The target is putative lipocalin-3 1 from Amblyomma: MADVRISSMLFAFLLTAVSADDNDVVQNSTVDVVKFLQQSPKLWVYNTTEPGNIKCRLDFYTTITDNQTSFSRSYLNSTRKEEKKLTGKFFVYEGGNKPAPGKYDAIEIKDDTTTEYPLSEEVFEFQSDDETCAIVAVLDNSSGITKTWLDLRVSSTAIESQKGKKCAERFEEILKIYHERDRKWRISYDSDCKTEQS

The starting nanobody, numbered sequentially rather than by an antibody scheme: EVQLVESGGGLVQAGGSLRLSCAASGRTSDIKLYGWFRQAPGKERTFVARIRGSGDSTYYADSVKGRFTISRDNAKNTVYLQMNSLKPEDTAIYYCAASEFKVPLGDWPYWGQGTQVTVSS

Predicted structure:
Amino acid sequence: MADVRISSMLFAFLLTAVSADDNDVVQNSTVDVVKFLQQSPKLWVYNTTEPGNIKCRLDFYTTITDNQTSFSRSYLNSTRKEEKKLTGKFFVYEGGNKPAPGKYDAIEIKDDTTTEYPLSEEVFEFQSDDETCAIVAVLDNSSGITKTWLDLRVSSTAIESQKGKKCAERFEEILKIYHERDRKWRISYDSDCKTEQS
Amino acid sequence: EVQLVESGGGLVQAGGSLRLSCAASGRTSDIKLYGWFRQAPGKERTFVARIRGSGDSTYYADSVKGRFTISRDNAKNTVYLQMNSLKPEDTAIYYCAASEFKVPLGDWPYWGQGTQVTVSS
Repeated sequence: MADVRISSMLFAFLLTAVSADDNDVVQNSTVDVVKFLQQSPKLWVYNTTEPGNIKCRLDFYTTITDNQTSFSRSYLNSTRKEEKKLTGKFFVYEGGNKPAPGKYDAIEIKDDTTTEYPLSEEVFEFQSDDETCAIVAVLDNSSGITKTWLDLRVSSTAIESQKGKKCAERFEEILKIYHERDRKWRISYDSDCKTEQS
Repeated sequence: EVQLVESGGGLVQAGGSLRLSCAASGRTSDIKLYGWFRQAPGKERTFVARIRGSGDSTYYADSVKGRFTISRDNAKNTVYLQMNSLKPEDTAIYYCAASEFKVPLGDWPYWGQGTQVTVSS
């Protein structure tokens, strides 16, 4: 018989046992993607369940308005560096209709070639209170079928800090809740990534 | 932990209607999505409909749009699937599912045991 001690209890326990200073990573009921990206405009994928070998994926959000953003996405595919210029339109995935007052939780992503459907959608499932870490579900349509995976994204300022480590622990807890204890995940960041991207 | 129990399945003639119920219990306050899936004999389980835990947003598979309606009774923690204008192609085991996340990855975390719907021609 599996021990079904629920992740909600674990999250509540962790919140009460954790120092507010170093461990203000909090499960939120309120995600605000615009504010998050304004605070963390250089955002790395640290952990991912995306299959394959993409490493050093960095989004740099260069323009952020109240309803859209322009950003560059760079990554290492084997030894080849690639970079794309993308646009994002903020929307509310959970509510379906109109945004809650000033709060978006998702981004439709397009490049210059998509006119009817977005290239992908990215849904912020939860974020840290200090806006340095987020758990993002990706719905990717670029291959003609929808592929879905989960990212841990961490700001460039936090990715090699204690806060980054605690965010990685939460990513692992979240995978257990997804009923995906066998789902493969990988680390897609190491310190050489900053050398490659600078 | 969330438990889901379906009811309301049965045998119905084509053109008829059925209403399925899914009673949810346990930690239901954390649920973001409820959905219905179905599995026809010899086929993979497929999506039918979903509703946000808030009750204000619904989405349907193309094959059931206009005929099926998903709804939720917040007070009873129960999700319904009203199925009208039933066709023999709707014959399947119908499963209720729930997720604590806005975007489930692959399988949803919680599933009911299923209820059989058989539509005779």

All structures and effects on binding here are computational predictions, not measurements.

## Step 1: F101R, V103D, P104D, L105G

With these four CDR3 substitutions, predicted binding suffers badly. In the starting binder, F101 rests against target I174, I177 and Y178, V103 against Y93, V123, A137 and L139, and L105 against W149 and L150. The variant cannot be placed reliably, plausibly because charges and a glycine are poor partners for such a greasy surface. The starting design remains the reference, meaning the best so far.

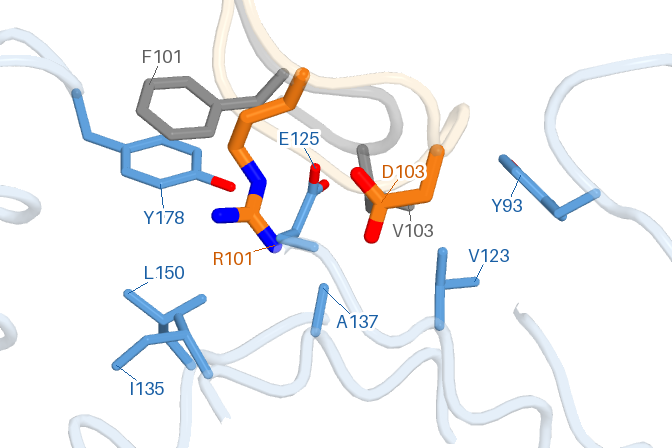
V103D and F101R overlaid on the earlier pose near target Y93, E125 and Y178, with old side chains gray, new ones orange and target residues blue. Only one of the repeated predictions is pictured each time, with dashes for its possible hydrogen bonds; the text goes by what most predictions agree on, which may be fewer bonds.

## Step 2: R50Y, F101W, K102E, L105I

This variant is predicted to be strongly affinity-lowering and is dropped. Binder K102 forms a salt bridge with target D105 and lies against target E94 and E125, so a glutamate there probably meets repulsion. With no dependable pose, that effect cannot be separated from the other three substitutions.

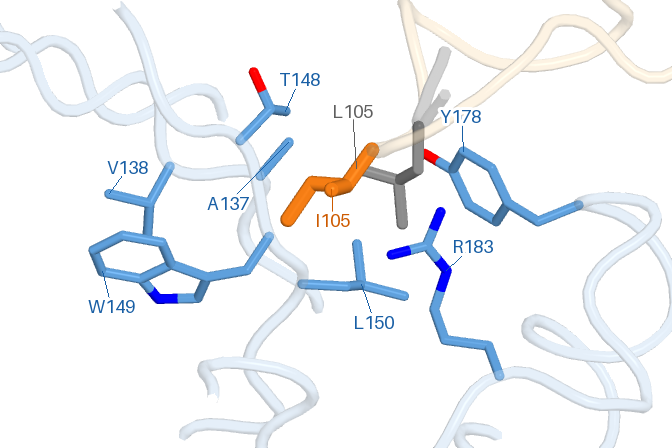
L105I overlaid on the earlier pose, beside target T148, W149 and L150.

## Step 3: E100H, P104L

What this CDR3 pair produces is tighter predicted binding. Binder E100 only grazes target I177, whereas H100 settles against target Y178, a reasonable partner for a ring. Binder L104 just reaches target T148. The pose shifts, bringing binder P109 and Y110 against target H179, and the variant becomes the reference.

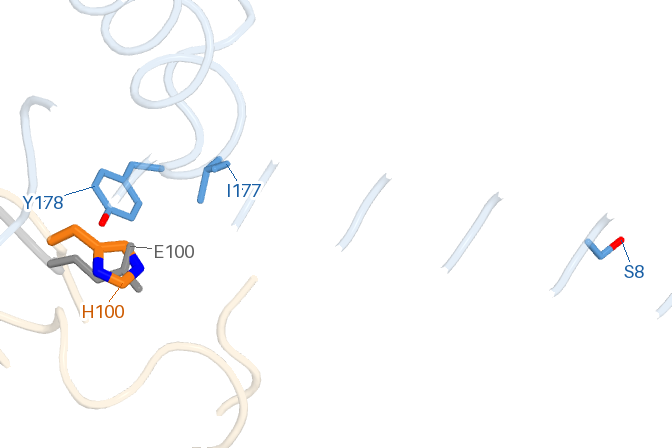
E100H beside target I177 and Y178.

## Step 4: D30E, R52S, G55T, K102R

With these four in place, computed affinity improves. In CDR1, the longer E30 trades contact with target N28 for a salt bridge to R170. Binder R102 bridges to both target D105 and E125, where lysine bridges only to D105. In CDR2, S52 gives up arginine's hydrogen bonds to the target backbone, and T55 skims the loop around target E94. The added charge pairs may outweigh that loss, though the pose also moves. All four carry forward.

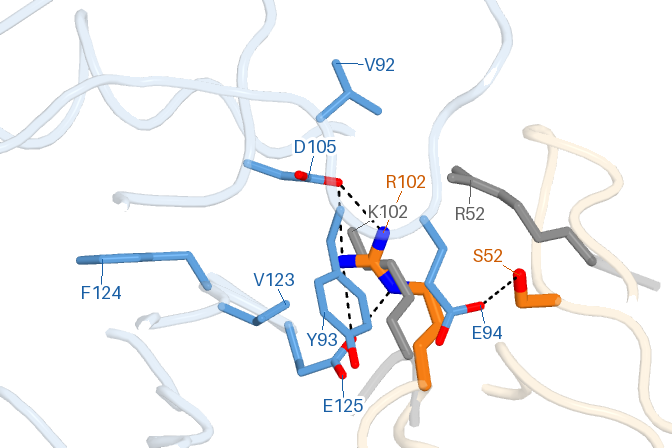
K102R and R52S near target E94, D105 and E125.

## Step 5: G26N, F101G, L104Y, L105F

Once these are introduced, the nanobody is expected to be a much weaker binder. The reference's F101 nestles among target F126, I135, L150, I174 and Y178, a site glycine cannot fill. Binder Y104 and F105 find new hydrophobic contacts in a shifted pose, but E30 loses its bridge to target R170. The extra aromatics apparently do not compensate, and the reference stands.

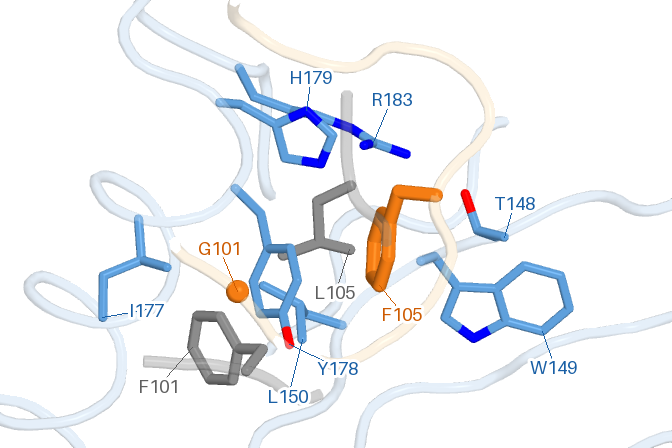
L105F and F101G near target W149, L150 and Y178.

## Step 6: S29P, E30Y, S52T, S99T

For this set, modelled binding suffers severely, and no trustworthy pose emerges. Tyrosine cannot reproduce binder E30's salt bridge to target R170, and threonine's extra methyl might disturb the hydrogen bond from binder S99 to target Y178. Neither explanation is tested alone, and the set is discarded.

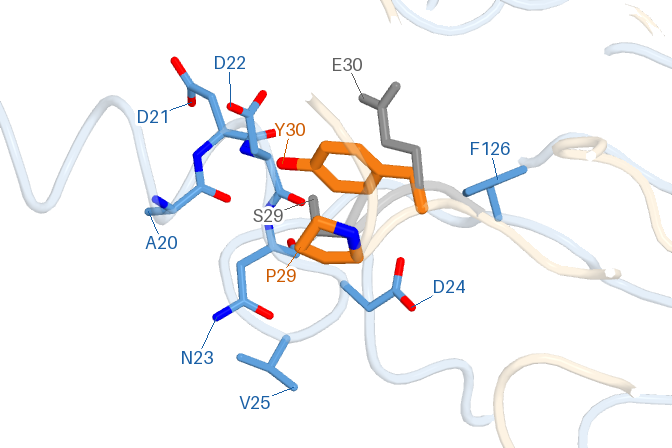
E30Y and S29P overlaid on the earlier pose, near target residues A20 to V25 and F126.

## Step 7: S52I, F101D, R102T, L105M

This combination comes out as sharply affinity-lowering in the prediction. Binder D101 would put a charge into the hydrophobic site that phenylalanine fills, while T102 cannot form salt bridges with target D105 and E125. That reasoning rests on the old contacts, since the variant's placement is uncertain. Nothing is kept.

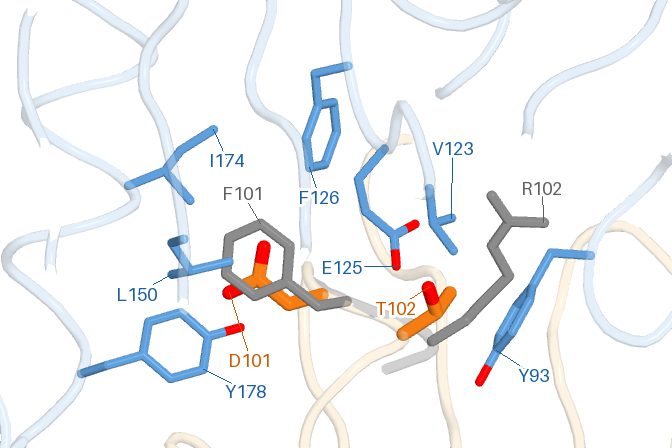
F101D and R102T overlaid on the earlier pose, among target Y93, E125, F126 and I174.

## Step 8: F101L, R102K, L104P, P109A

These four substitutions produce weaker predicted binding. Binder L101 still touches target I174 and Y178 but no longer reaches F126, I135 or L150. Binder K102 keeps the salt bridge to target D105 but not to E125, and A109 loses target I177. Even conservative replacements seem to fit less completely, so the reference stays.

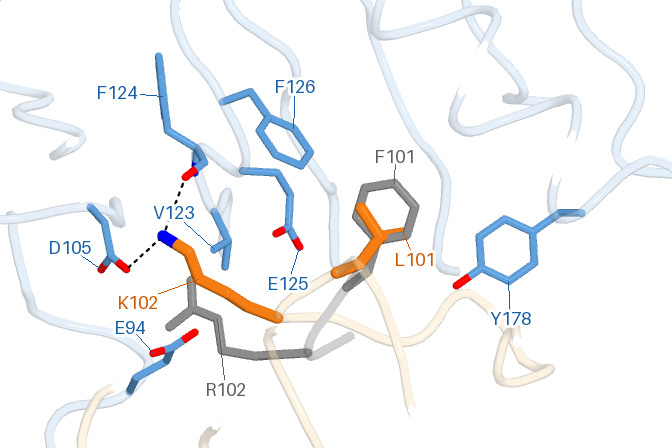
R102K and F101L near target D105, E125, F126 and Y178.

## Step 9: G106D

G106D goes in alone, and predicted affinity improves. Neither glycine nor aspartate at this CDR3 position holds a lasting contact with the target. Nearby, binder L104 and D107 gain contact with target Y178, while V103 loses its backbone hydrogen bond to target E125 and L105 leaves target L150. Replacing a flexible glycine may reshape the loop, but the contacts do not clearly explain the gain. D106 joins the reference.

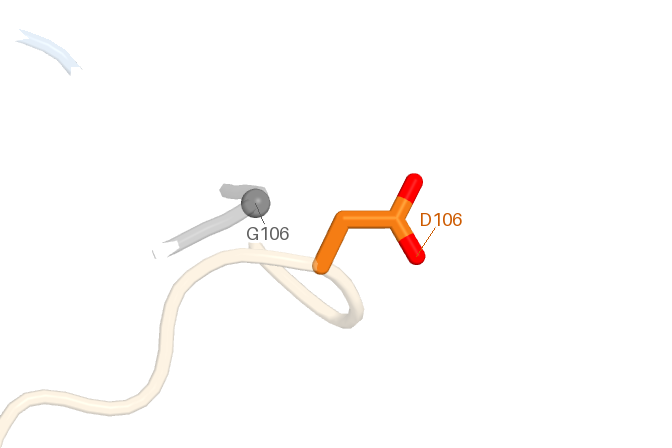
G106D, with no target residue close enough to draw.

## Step 10: R27G, S54Q, T55S, D107S

With these introduced, the design becomes a far weaker binder in the model. Binder T55 lies against target V92 and G96 and shares a backbone hydrogen bond with N97; in the shifted pose, S55 bonds to target E94 instead. Binder S107 loses aspartate's contact with target R181. Removing binder R27 from beside the similarly charged target R170 looks helpful, so the size of the drop is only partly explained. The reference holds.

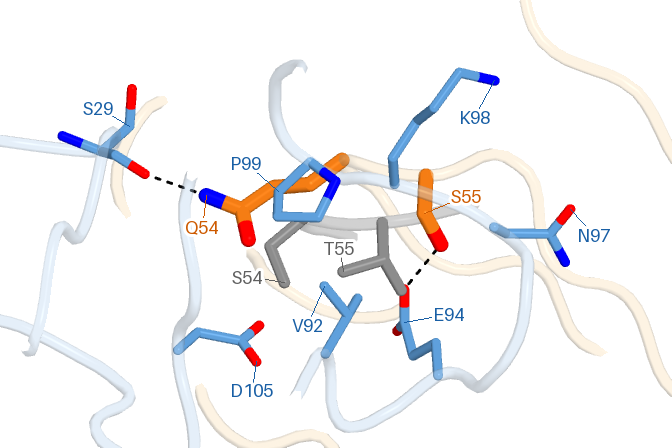
T55S and S54Q near target V92, E94 and N97.

## Step 11: S29P, G53K, S54P, V103A

For this group, predicted binding improves. Binder P29 now leans on target N28, while K53 and P54 make little or no contact. Binder A103 sheds valine's packing with target Y93, A137 and L139 but regains the backbone hydrogen bond to E125. A smaller side chain may let the backbone seat better, and the prolines may stiffen their loops, although no effect is isolated. This is the new reference.

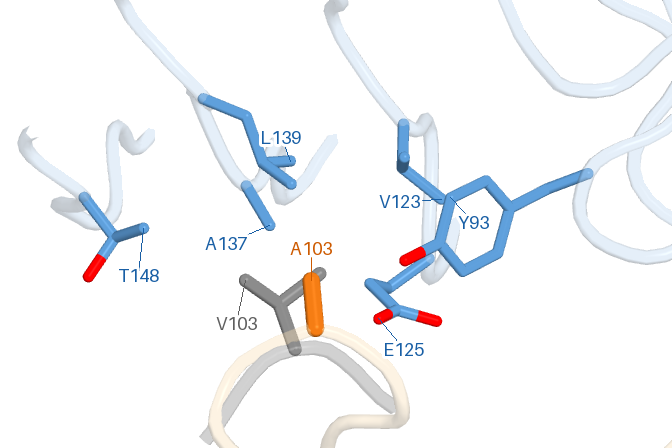
V103A among target Y93, E125, A137 and L139.

## Step 12: S57A, H100V, R102K, D107G

The prediction marks this variant as strongly affinity-lowering. Binder H100 sits against target F126, I174 and Y178 and hydrogen-bonds to the last, whereas valine makes only glancing contacts. Binder K102 lacks the salt bridge to target E125, and A57 and G107 loosen their contacts. As the pose shifts, binder E1 and E30 also lose their bridges to target R170. The set is dropped.

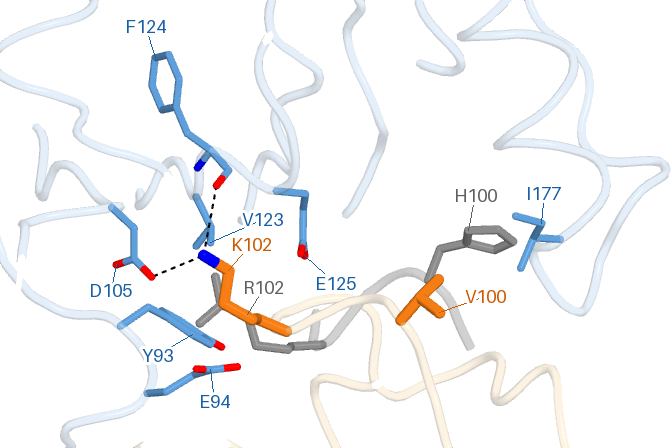
R102K and H100V near target D105, E125 and I177.

## Step 13: S57R, R102L, L104V, D107G

What these substitutions yield is much weaker computed binding. The nanobody adopts a different pose, with L102 against target Y93, V123, A137 and L139, and R57 paired with target E108 and E121. These contacts look sensible, but they come at the cost of binder R102's two salt bridges, which probably help orient CDR3. The reference is unchanged.

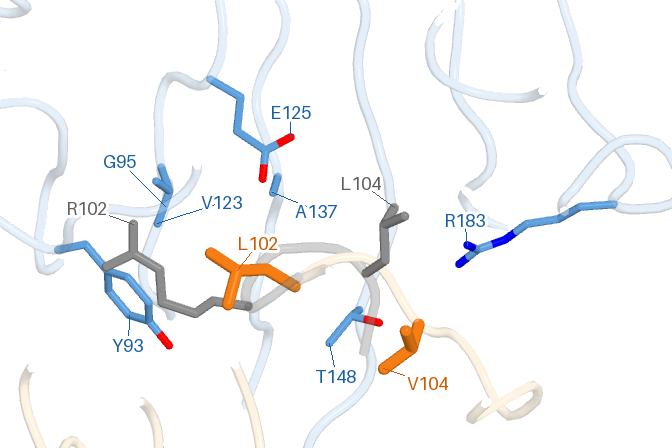
R102L and L104V near target Y93, V123 and T148, with the old binder overlaid on the new pose.

## Step 14: F101S, P109R

With this pair in place, predicted affinity worsens greatly, leaving no reliable pose. Serine is too small and polar to replace binder F101's hydrophobic packing, and arginine puts a long, charged chain where binder P109 meets target I177 and Y178. Either could be responsible, and neither is kept.

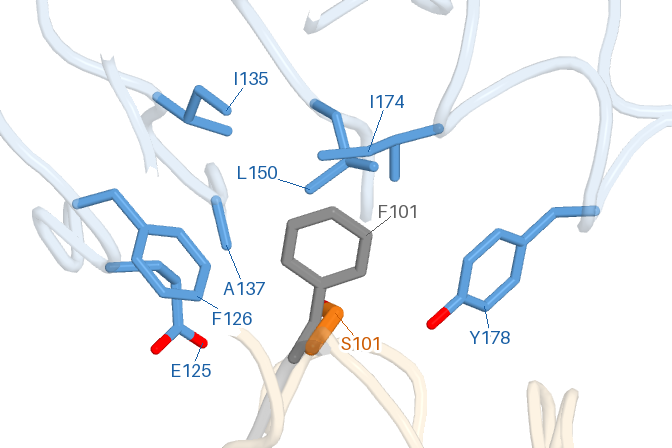
F101S overlaid on the earlier pose, among target F126, I135, L150 and I174.

## Step 15: P54S, D107L, P109E, Y110F

Once these go in, the nanobody is predicted to bind far more weakly. The reference's D107, P109 and Y110 together cover I177 and Y178 on the target helix. A glutamate replacing the proline ring may suit that surface poorly, but without a credible pose the cause stays open. The reference remains.

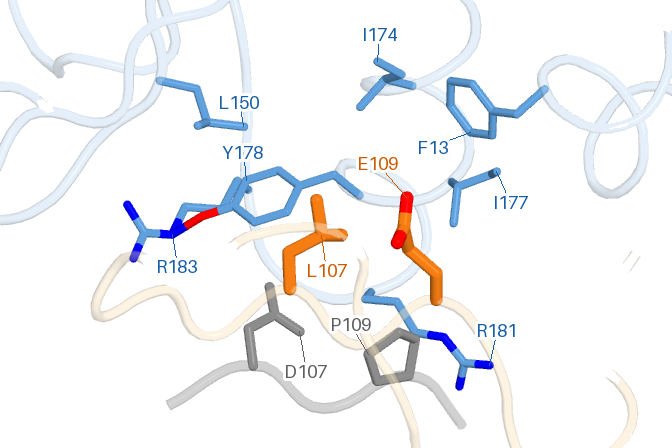
D107L and P109E near target I177, Y178 and R181.

## Step 16: K32N, A103Y

With K32N and A103Y, expected binding suffers heavily. Binder Y103 gains packing against target Y93, V123, A137 and L139, plus a hydrogen bond to E121. However, binder N32 turns to target N28, abandoning lysine's contacts with target F126 and the E125 backbone, and binder E1 loses its bridge to target R170. Local gains may be costing contacts elsewhere, and the pair is not kept.

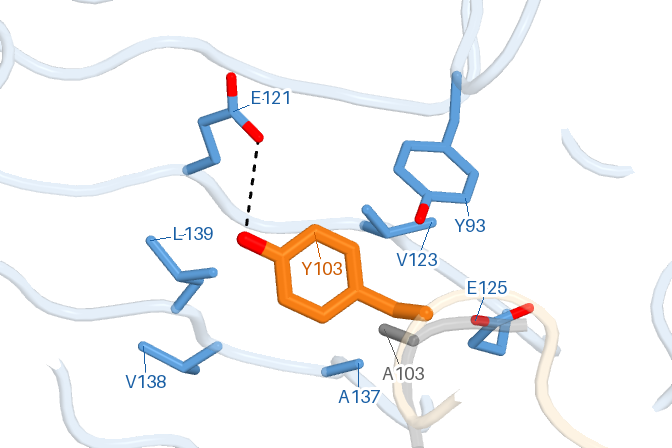
A103Y among target Y93, E121, V123 and L139.

## What the predictions favor

The best design overall comes from step 11 and is predicted to bind far better than the start: EVQLVESGGGLVQAGGSLRLSCAASGRTPEIKLYGWFRQAPGKERTFVARISKPTDSTYYADSVKGRFTISRDNAKNTVYLQMNSLKPEDTAIYYCAASHFRALLDDWPYWGQGTQVTVSS

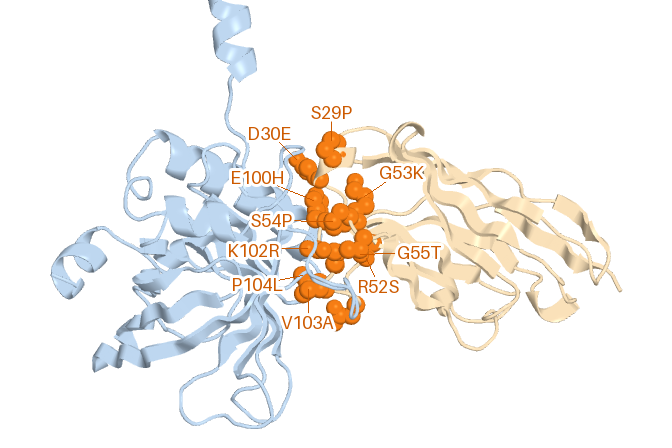
The whole final complex, with the target pale blue, the binder pale orange and side chains that differ from the start as orange spheres.

The predictions favor an interface centered on binder positions 100 to 102: histidine against target Y178, phenylalanine in the hydrophobic site lined by target F126, I135, L150 and I174, and a positive side chain at target D105 and E125. Arginine bridges to both acids, while lysine bridges to D105 alone.

Around that core, they favor binder acids at 1 and 30 facing target R170, K32 at the target E125 backbone, and D107, P109 and Y110 along the target helix. Alanine or valine is accommodated at binder 103. Aspartate at 106 is the only substitution shown to help by itself, apparently indirectly.

They disfavor replacing binder F101, removing the positive charge at 102, or putting a charge at 109, and both aspartate and tyrosine at 103 appear only in much poorer variants. Those substitutions all came with others, so treat them as patterns to avoid rather than isolated effects.